# Side-chain swaps in a minibinder against a maturase-domain protein

The target was the group II intron maturase-specific domain-containing protein from a Planctomycetaceae bacterium.

Target sequence: MELLSLTFLGFTLRYDRDRFGRGRRYLNVFPSAKAQARARERLRELTGPQRNFVPITVMVNDVNRWLGGWGNYFRHGYPSAVFTQLNWSVVQRLTRRLKRRSDRPYRIPAGESSVAHLQRLGLRLLRTTTG

Starting binder: DDDLLDEFFNYASDSKFMSEFMKKLREYFDELMDEKGSDELTKKDLKKVLKKLLKYFKKNYKDYSKKDKKLFKRIKKFYKELNQ

The predicted pose of the binder on its target:
């Protein structure tokens, strides 16, 4: 049986090939499934209803600190698909939190996306594009 | 194992050592796979690469920060466990 990937310190290591059939292989490196599950657990802990008493700006800062550290650790290789998925989860969780506290002080202005609004509140998402 | 991930996040998040380690890891795997002529990754391959990495990074160990020394030791422990 052929082993195609390994897990090392929270990373998945796997050789992949360019989708355009160039034939040149590269070592793909990205957060493991277990690391991704742990990240979602941590996000739930930071943003869950048990922390409704926490002001939204404090919660955003807590998320920034954790997300920044997680991203710095996993930035090696090709993490962008995972970072995109995690960013989406962060936005969804914080948006749900804003709505759970009802209308003050964090009503999203008409015509502004949830992402744009959260970024105005100080949210710093993981970088998902090269360059 | 994955039980240590939270500890690593606290120590490795700003680490130049970890950045350089992962860069060198990719270089050594590329060299090894070129020698094998195969895309198949095995635990044996990981053992070979980690041995080279630990030897390479040990040369400057005395100059590492307290955090980087701890990270180096944790990687060495992982290598030992992989050999059991």
């Amino acid at each position: 049986m052929e082993l195609l990937s390994l897990t090392f310190l929270g990373f998945t290591l796997r050789y992949d090939r360019d989708r355009f059939g160039r034939g040149r292989r590269y070592l793909n490196v990205f957060p493991s499934a277990k690391a991704q599950a742990r990240a979602r657990e941590r996000l739930r802990e930071l943003t869950g209803p048990q922390r409704n008493f926490v002001p939204i700006t404090v919660m955003v800062n807590d998320v920034n600190r954790w997300l920044g550290g997680w991203g710095n650790y996993f930035r090696h290789g090709y993490p962008s698909a995972v970072f995109t998925q995690l960013n989406w989860s962060v936005v969804q969780r914080l948006t749900r939190r804003l709505k759970r506290r009802s209308d003050r002080p964090y009503r999203i202005p008409a015509g502004e996306s949830s992402v744009a609004h959260l970024q105005r509140l100080g949210l710093r998402l993981l970088r998902t594009t090269t360059g | 194992d994955d039980d240590l991930l939270d500890e690593f996040f606290n120590y490795a998040s700003d680490s130049k050592f970890m950045s350089e380690f992962m860069k060198k890891l990719r270089e050594y795997f590329d060299e090894l796979m070129d020698e094998k002529g195969s895309d198949e990754l095995t635990k044996k391959d990981l053992k070979k690469v980690l041995k080279k990495l630990l030897k390479y990074f040990k040369k400057n160990y005395k100059d590492y920060s307290k955090k980087d020394k701890k990270l180096f030791k944790r990687i060495k422990k992982f290598y030992k466990e992989l050999n059991q």

All structures and changes in binding described here were computed, not measured.

## Design 1

The binder swaps were F to Q at position 9, M to F at position 18 and L to P at position 41. On the target, F9 had touched W70, Y73 and F74, and M18 had touched Y73. Loop residue L41 had lain against target L6, L13, R14 and Y15, with a backbone hydrogen bond to L3.

Relative to the start, predicted binding improved, and this became the current lead. Q9 kept target Y73 and F74, F18 spanned L9, F11 and Y73, and P41 met L4 and Y15 without the hydrogen bond. The new ring's wider hydrophobic reach may have helped, though no swap was tested alone.

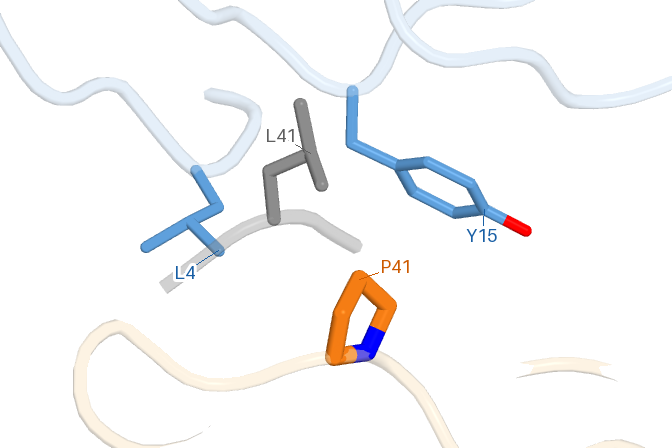
L to P at position 41 near target L4 and Y15, with the old binder laid onto the new pose (old side chain gray, new orange, target blue). Only one of the repeated predictions is pictured each time, with dashes for its possible hydrogen bonds; only those that persist from model to model count as bonds in the text.

## Design 2

This design combined Q to L at position 9 with L to D at position 50. Q9, in helix 1, had touched target Y73 and F74, and L50, in helix 3, had touched target F8.

The predicted binding outlook was strongly negative against the current lead. Binder L9 kept the same partners, but D50 made no stable contact. Placing a carboxylate beside a phenyl ring was the likelier cost.

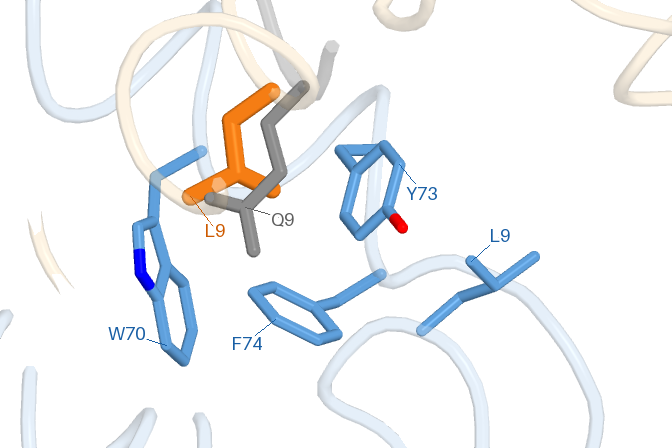
Q to L at position 9, with target L9, W70, Y73 and F74.

## Design 3

The swaps were L to I at position 5 and R to Y at position 26. L5 had touched target L9, while R26, in helix 2, had rested on target V29 and G77 and hydrogen-bonded to Y78.

Together they weakened predicted binding. The pose shifted, and I5 only grazed target R38. Binder Y26 hydrogen-bonded to the target's L27 backbone instead of Y78. Lost packing on target L9, L13 and Y15 may have outweighed that new bond.

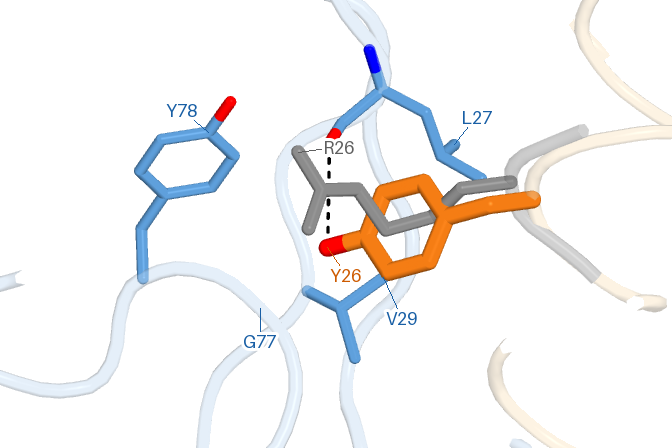
R to Y at position 26, with target L27, V29, G77 and Y78.

## Design 4

Helix 2 received L to E at position 25 and F to Y at position 29. L25 had contacted target L13, and F29 had contacted target Y15 and L27.

Relative to the current lead, predicted binding deteriorated sharply. The binder could not be placed reliably, leaving its contacts unknown. A charge and a hydroxyl may both have been costly to bury against this hydrophobic patch.

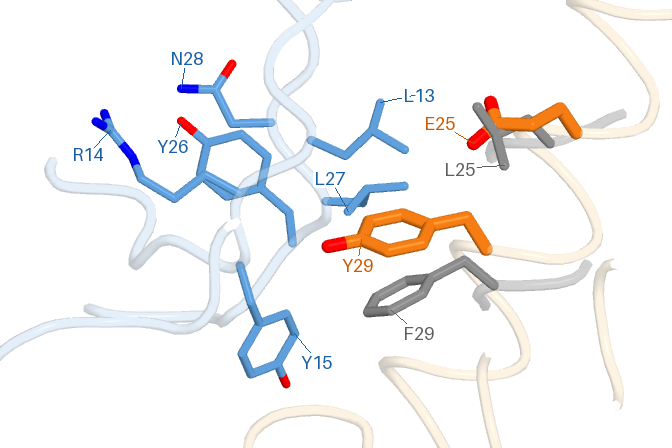
L to E at position 25 and F to Y at position 29, overlaid on the earlier pose near target L13, Y15 and L27.

## Design 5

The swaps were L to Y at position 50 and F to Y at position 78, in helix 4. Both old residues had touched target F8, and F78 also reached target L9.

The predicted binding outlook was roughly neutral, so the current lead stayed. Y50 only brushed target F8, while Y78 kept its packing and hydrogen-bonded to the target's L9 backbone. A gain and a loss may have cancelled.

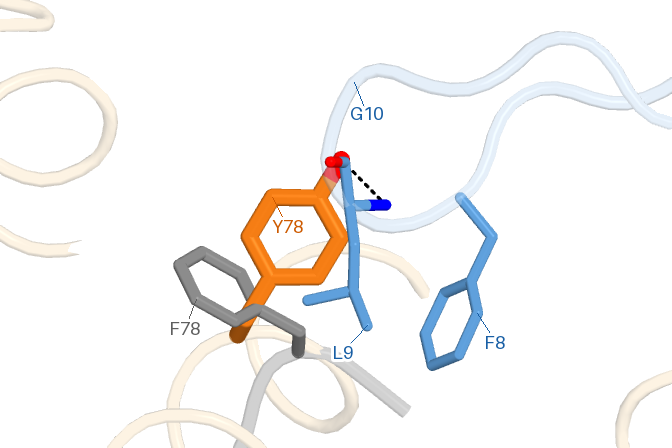
F to Y at position 78, with target F8, L9 and G10.

## Design 6

This design carried F to Y at position 29, P to K at position 41 and L to N at position 46. On the target, F29 had touched Y15 and L27, P41 had touched L4 and Y15, and L46 had touched L4 and L6.

The swaps greatly weakened predicted binding, and no dependable pose emerged. Each made a nonpolar contact residue more polar, a plausible cause, although the blame could not be divided.

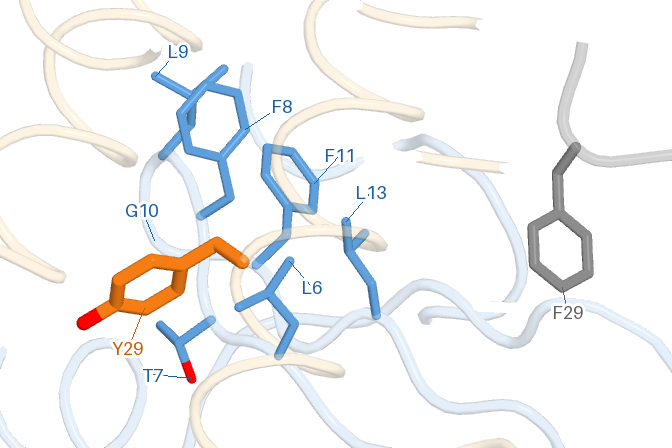
F to Y at position 29, overlaid on the earlier pose, with target L6 through F11 and L13.

## Design 7

The swaps were D to N at position 3 and Q to E at position 9. Binder D3 had made no lasting contact, while Q9 had lain on target Y73 and F74.

Against the current lead, predicted binding deteriorated. N3 stayed off the target and E9 kept the same partners, but binder L5 and L50 lost their packing. Glutamate's charge probably suited the aromatic surface less than glutamine's neutral amide.

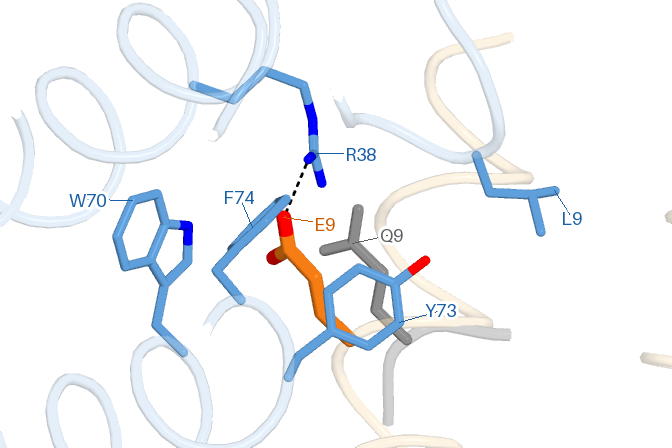
Q to E at position 9, with target L9, R38, W70, Y73 and F74.

## Design 8

This design paired F to Y at position 8 with R to K at position 26. Binder F8 had touched target L9 and Y73, and R26 had engaged target V29, G77 and Y78.

The computed binding outlook was negative. Y8 retained only target L9, and K26 merely skimmed target Y78. Either the added hydroxyl or lysine's shorter reach could have been responsible.

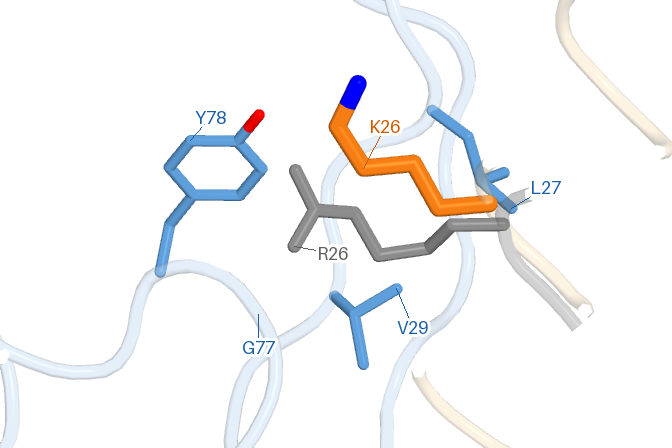
R to K at position 26, with target L27, V29, G77 and Y78.

## Design 9

The swaps were Q to I at position 9 and F to V at position 29. Q9 had met target Y73 and F74, and F29 had met target Y15 and L27.

The pair weakened predicted binding. I9 added target W70, whereas V29 kept L27 but lost Y15. Short, branched valine may have filled its site poorly, and extra contacts along helix 1 apparently did not compensate.

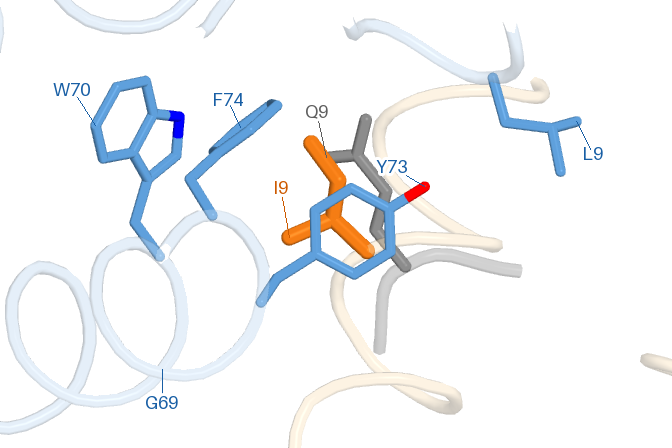
Q to I at position 9, with target W70, Y73 and F74.

## Design 10

This design combined L to Y at position 50 with I to L at position 75. Both old side chains had rested on target F8.

Relative to the current lead, modelled binding deteriorated. Y50 still touched target F8, but L75 left it and only grazed target L9. Helix 2 also lost packing on target L13 and Y15. Since Y50 was tolerated in design 5, position 75 was the likelier cause, unless Y78 had masked a cost there.

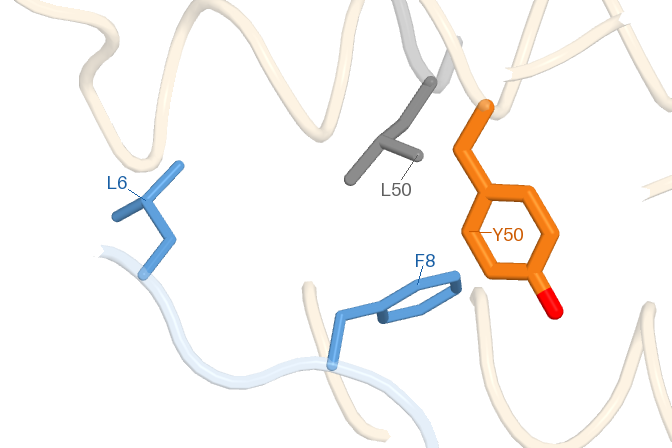
L to Y at position 50, with target L6 and F8.

## Design 11

The swaps were S to A at position 13 and L to F at position 25. S13 had touched target Y73, and L25 had touched target L13.

The predicted binding outlook was about neutral, and neither swap was kept. A13 added target G69 and F25 added target F8, but binder F18 lost target L9 and F11. The packing seemed to have been redistributed without net gain.

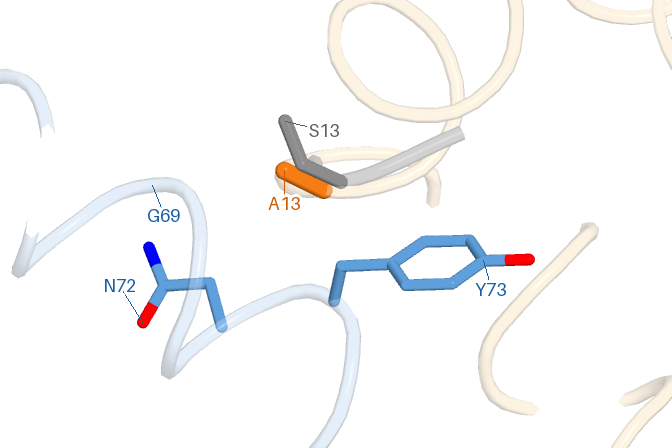
S to A at position 13, with target G69, N72 and Y73.

## Design 12

This design carried Q to G at position 9 and T to V at position 42. Q9 had contacted target Y73 and F74, while loop residue T42 had just reached target L4.

The swaps greatly weakened predicted binding, leaving no trustworthy pose. Glycine offers no side chain for packing and tends to destabilize helices, making it the natural suspect, though V42 could not be cleared.

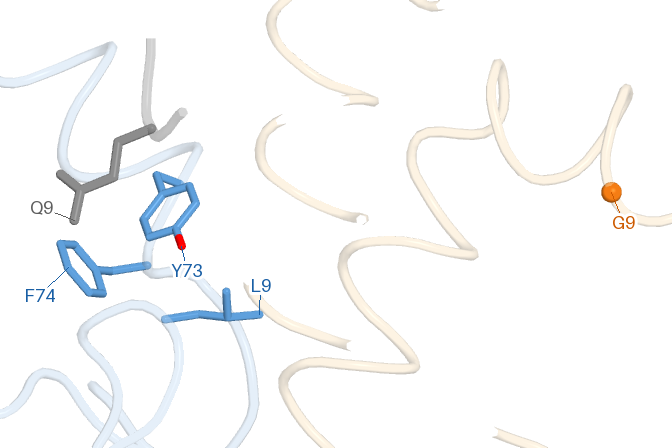
Q to G at position 9, overlaid on the earlier pose, with target L9, Y73 and F74.

## Design 13

The swaps were A to W at position 12, S to Y at position 19 and I to W at position 75. On the target, A12 had sat against Y73, S19 had brushed H76, and I75 had touched F8.

Against the current lead, predicted binding deteriorated severely. Y19 settled on target H76 and W75 on target F8 and L9, but W12 found no stable partner, and binder S13 also lost target Y73. Tryptophan was probably too large for the space alanine had occupied.

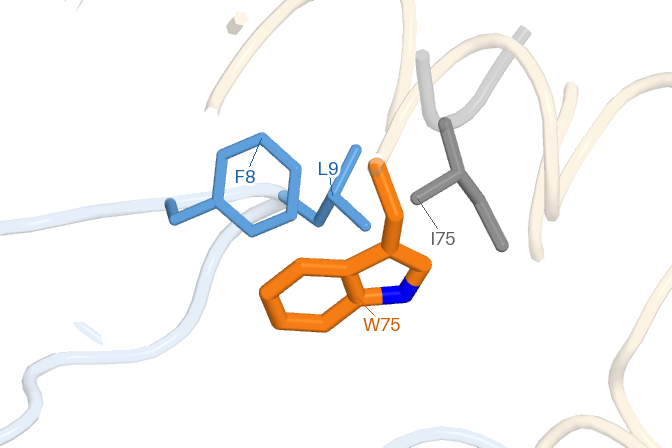
I to W at position 75, with target F8 and L9.

## Design 14

This design paired S to Q at position 13 with S to K at position 19. S13 had touched target Y73, and S19 had lightly met target H76.

The computed binding outlook was essentially neutral, and the current lead stood. Q13 touched target G69 and Y73, and K19 leaned on H76. These added contacts may have been too peripheral to matter.

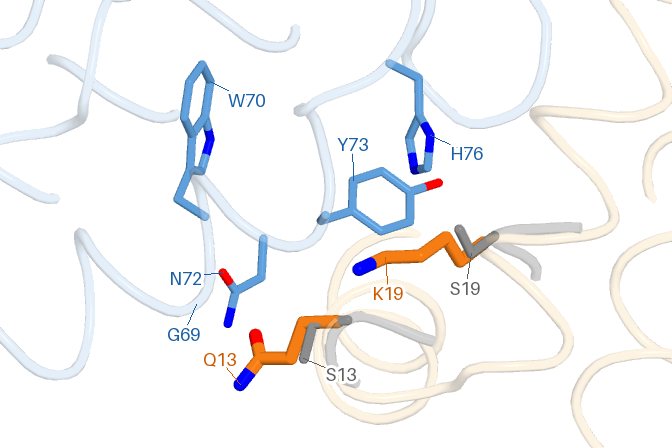
S to Q at position 13 and S to K at position 19, with target G69, Y73 and H76.

## Design 15

The swaps were F to M at position 29 and L to M at position 50. F29 had covered target Y15 and L27, and L50 had contacted target F8.

Together they weakened predicted binding. M29 held only target L27, M50 stayed on target F8, and binder L46 lost target L4. The flexible methionines may have given up packing with too little in return.

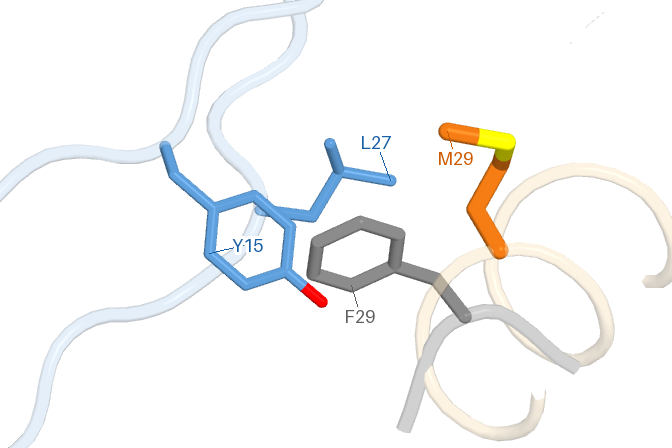
F to M at position 29, with target Y15 and L27.

## Design 16

This design carried F to T at position 18, F to V at position 21 and T to V at position 42. F18 had spanned target L9, F11 and Y73, while F21 and T42 had grazed target L9 and L4, respectively.

Relative to the current lead, predicted binding deteriorated steeply, and the binder's placement was uncertain. Removing the rings plausibly hollowed out the hydrophobic face of helix 2. V42, shared with design 12, also remained a suspect.

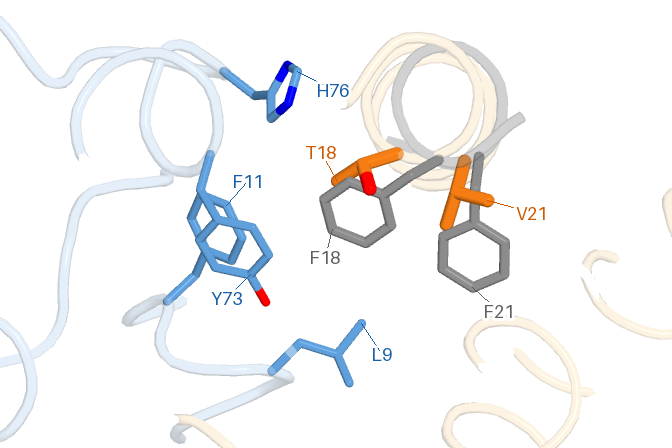
F to T at position 18 and F to V at position 21, with target L9, F11, Y73 and H76.

## Design 17

The swaps were F to M at position 29 and D to Q at position 30. F29 had touched target Y15 and L27, while D30 had no consistent contact in the current lead.

The predicted binding outlook was positive, and both swaps were kept. In a shifted pose, M29 touched target L27, while Q30 lay against target Y26 and L27 and hydrogen-bonded to the L27 backbone. Because M29 had also appeared in design 15, the longer, neutral Q30 was the likelier source of the gain, though it may have depended on its neighbour.

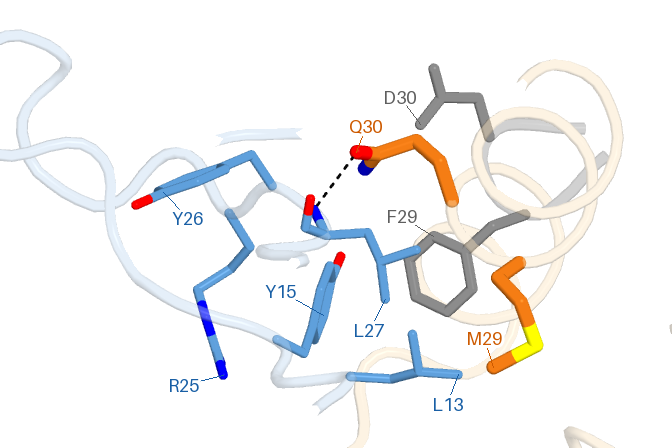
F to M at position 29 and D to Q at position 30, with target Y15, Y26 and L27.

## What the predictions favored

Design 17 was the best overall, with predicted binding far better than the start. It carried Q9, F18 and P41 from design 1, plus M29 and Q30.

Final binder: DDDLLDEFQNYASDSKFFSEFMKKLREYMQELMDEKGSDEPTKKDLKKVLKKLLKYFKKNYKDYSKKDKKLFKRIKKFYKELNQ

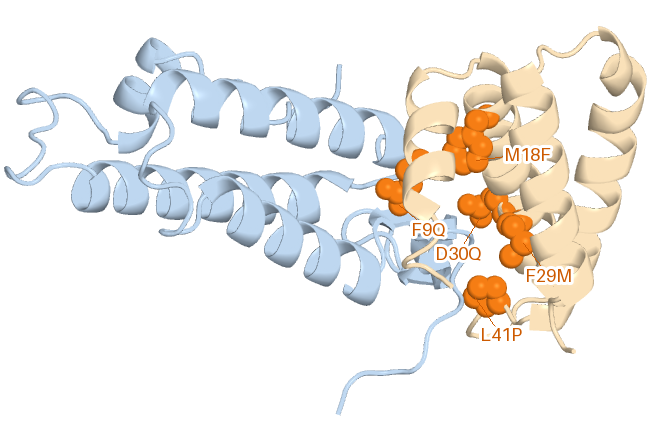
The final complex, with the target pale blue, the binder pale orange and side chains that differ from the start as orange spheres.

The predictions favored a broad hydrophobic face. Binder F21, M22, L25, L46, L50, I75 and F78 surrounded the target's loop residue F8. Target Y73 was met by aromatic side chains at binder positions 8 and 18, a neutral glutamine at 9 and a small alanine at 12. Positions 13 and 19 tolerated longer polar residues.

Along the target's strands, the favored binder had arginine at 26 against V29, a sizeable nonpolar residue at 29 against L27, glutamine at 30 bonding to the backbone, and M33 and P41 against Y15. At the edges, binder D6 and D39 formed salt bridges with target R38 and R25.

Because swaps always came in groups, lessons about single positions remained inferences. The predictions disfavored designs with acidic residues at binder positions 9, 25 or 50, glycine at 9, great bulk at 12, smaller side chains at 18 and 21, or tyrosine or valine at 29.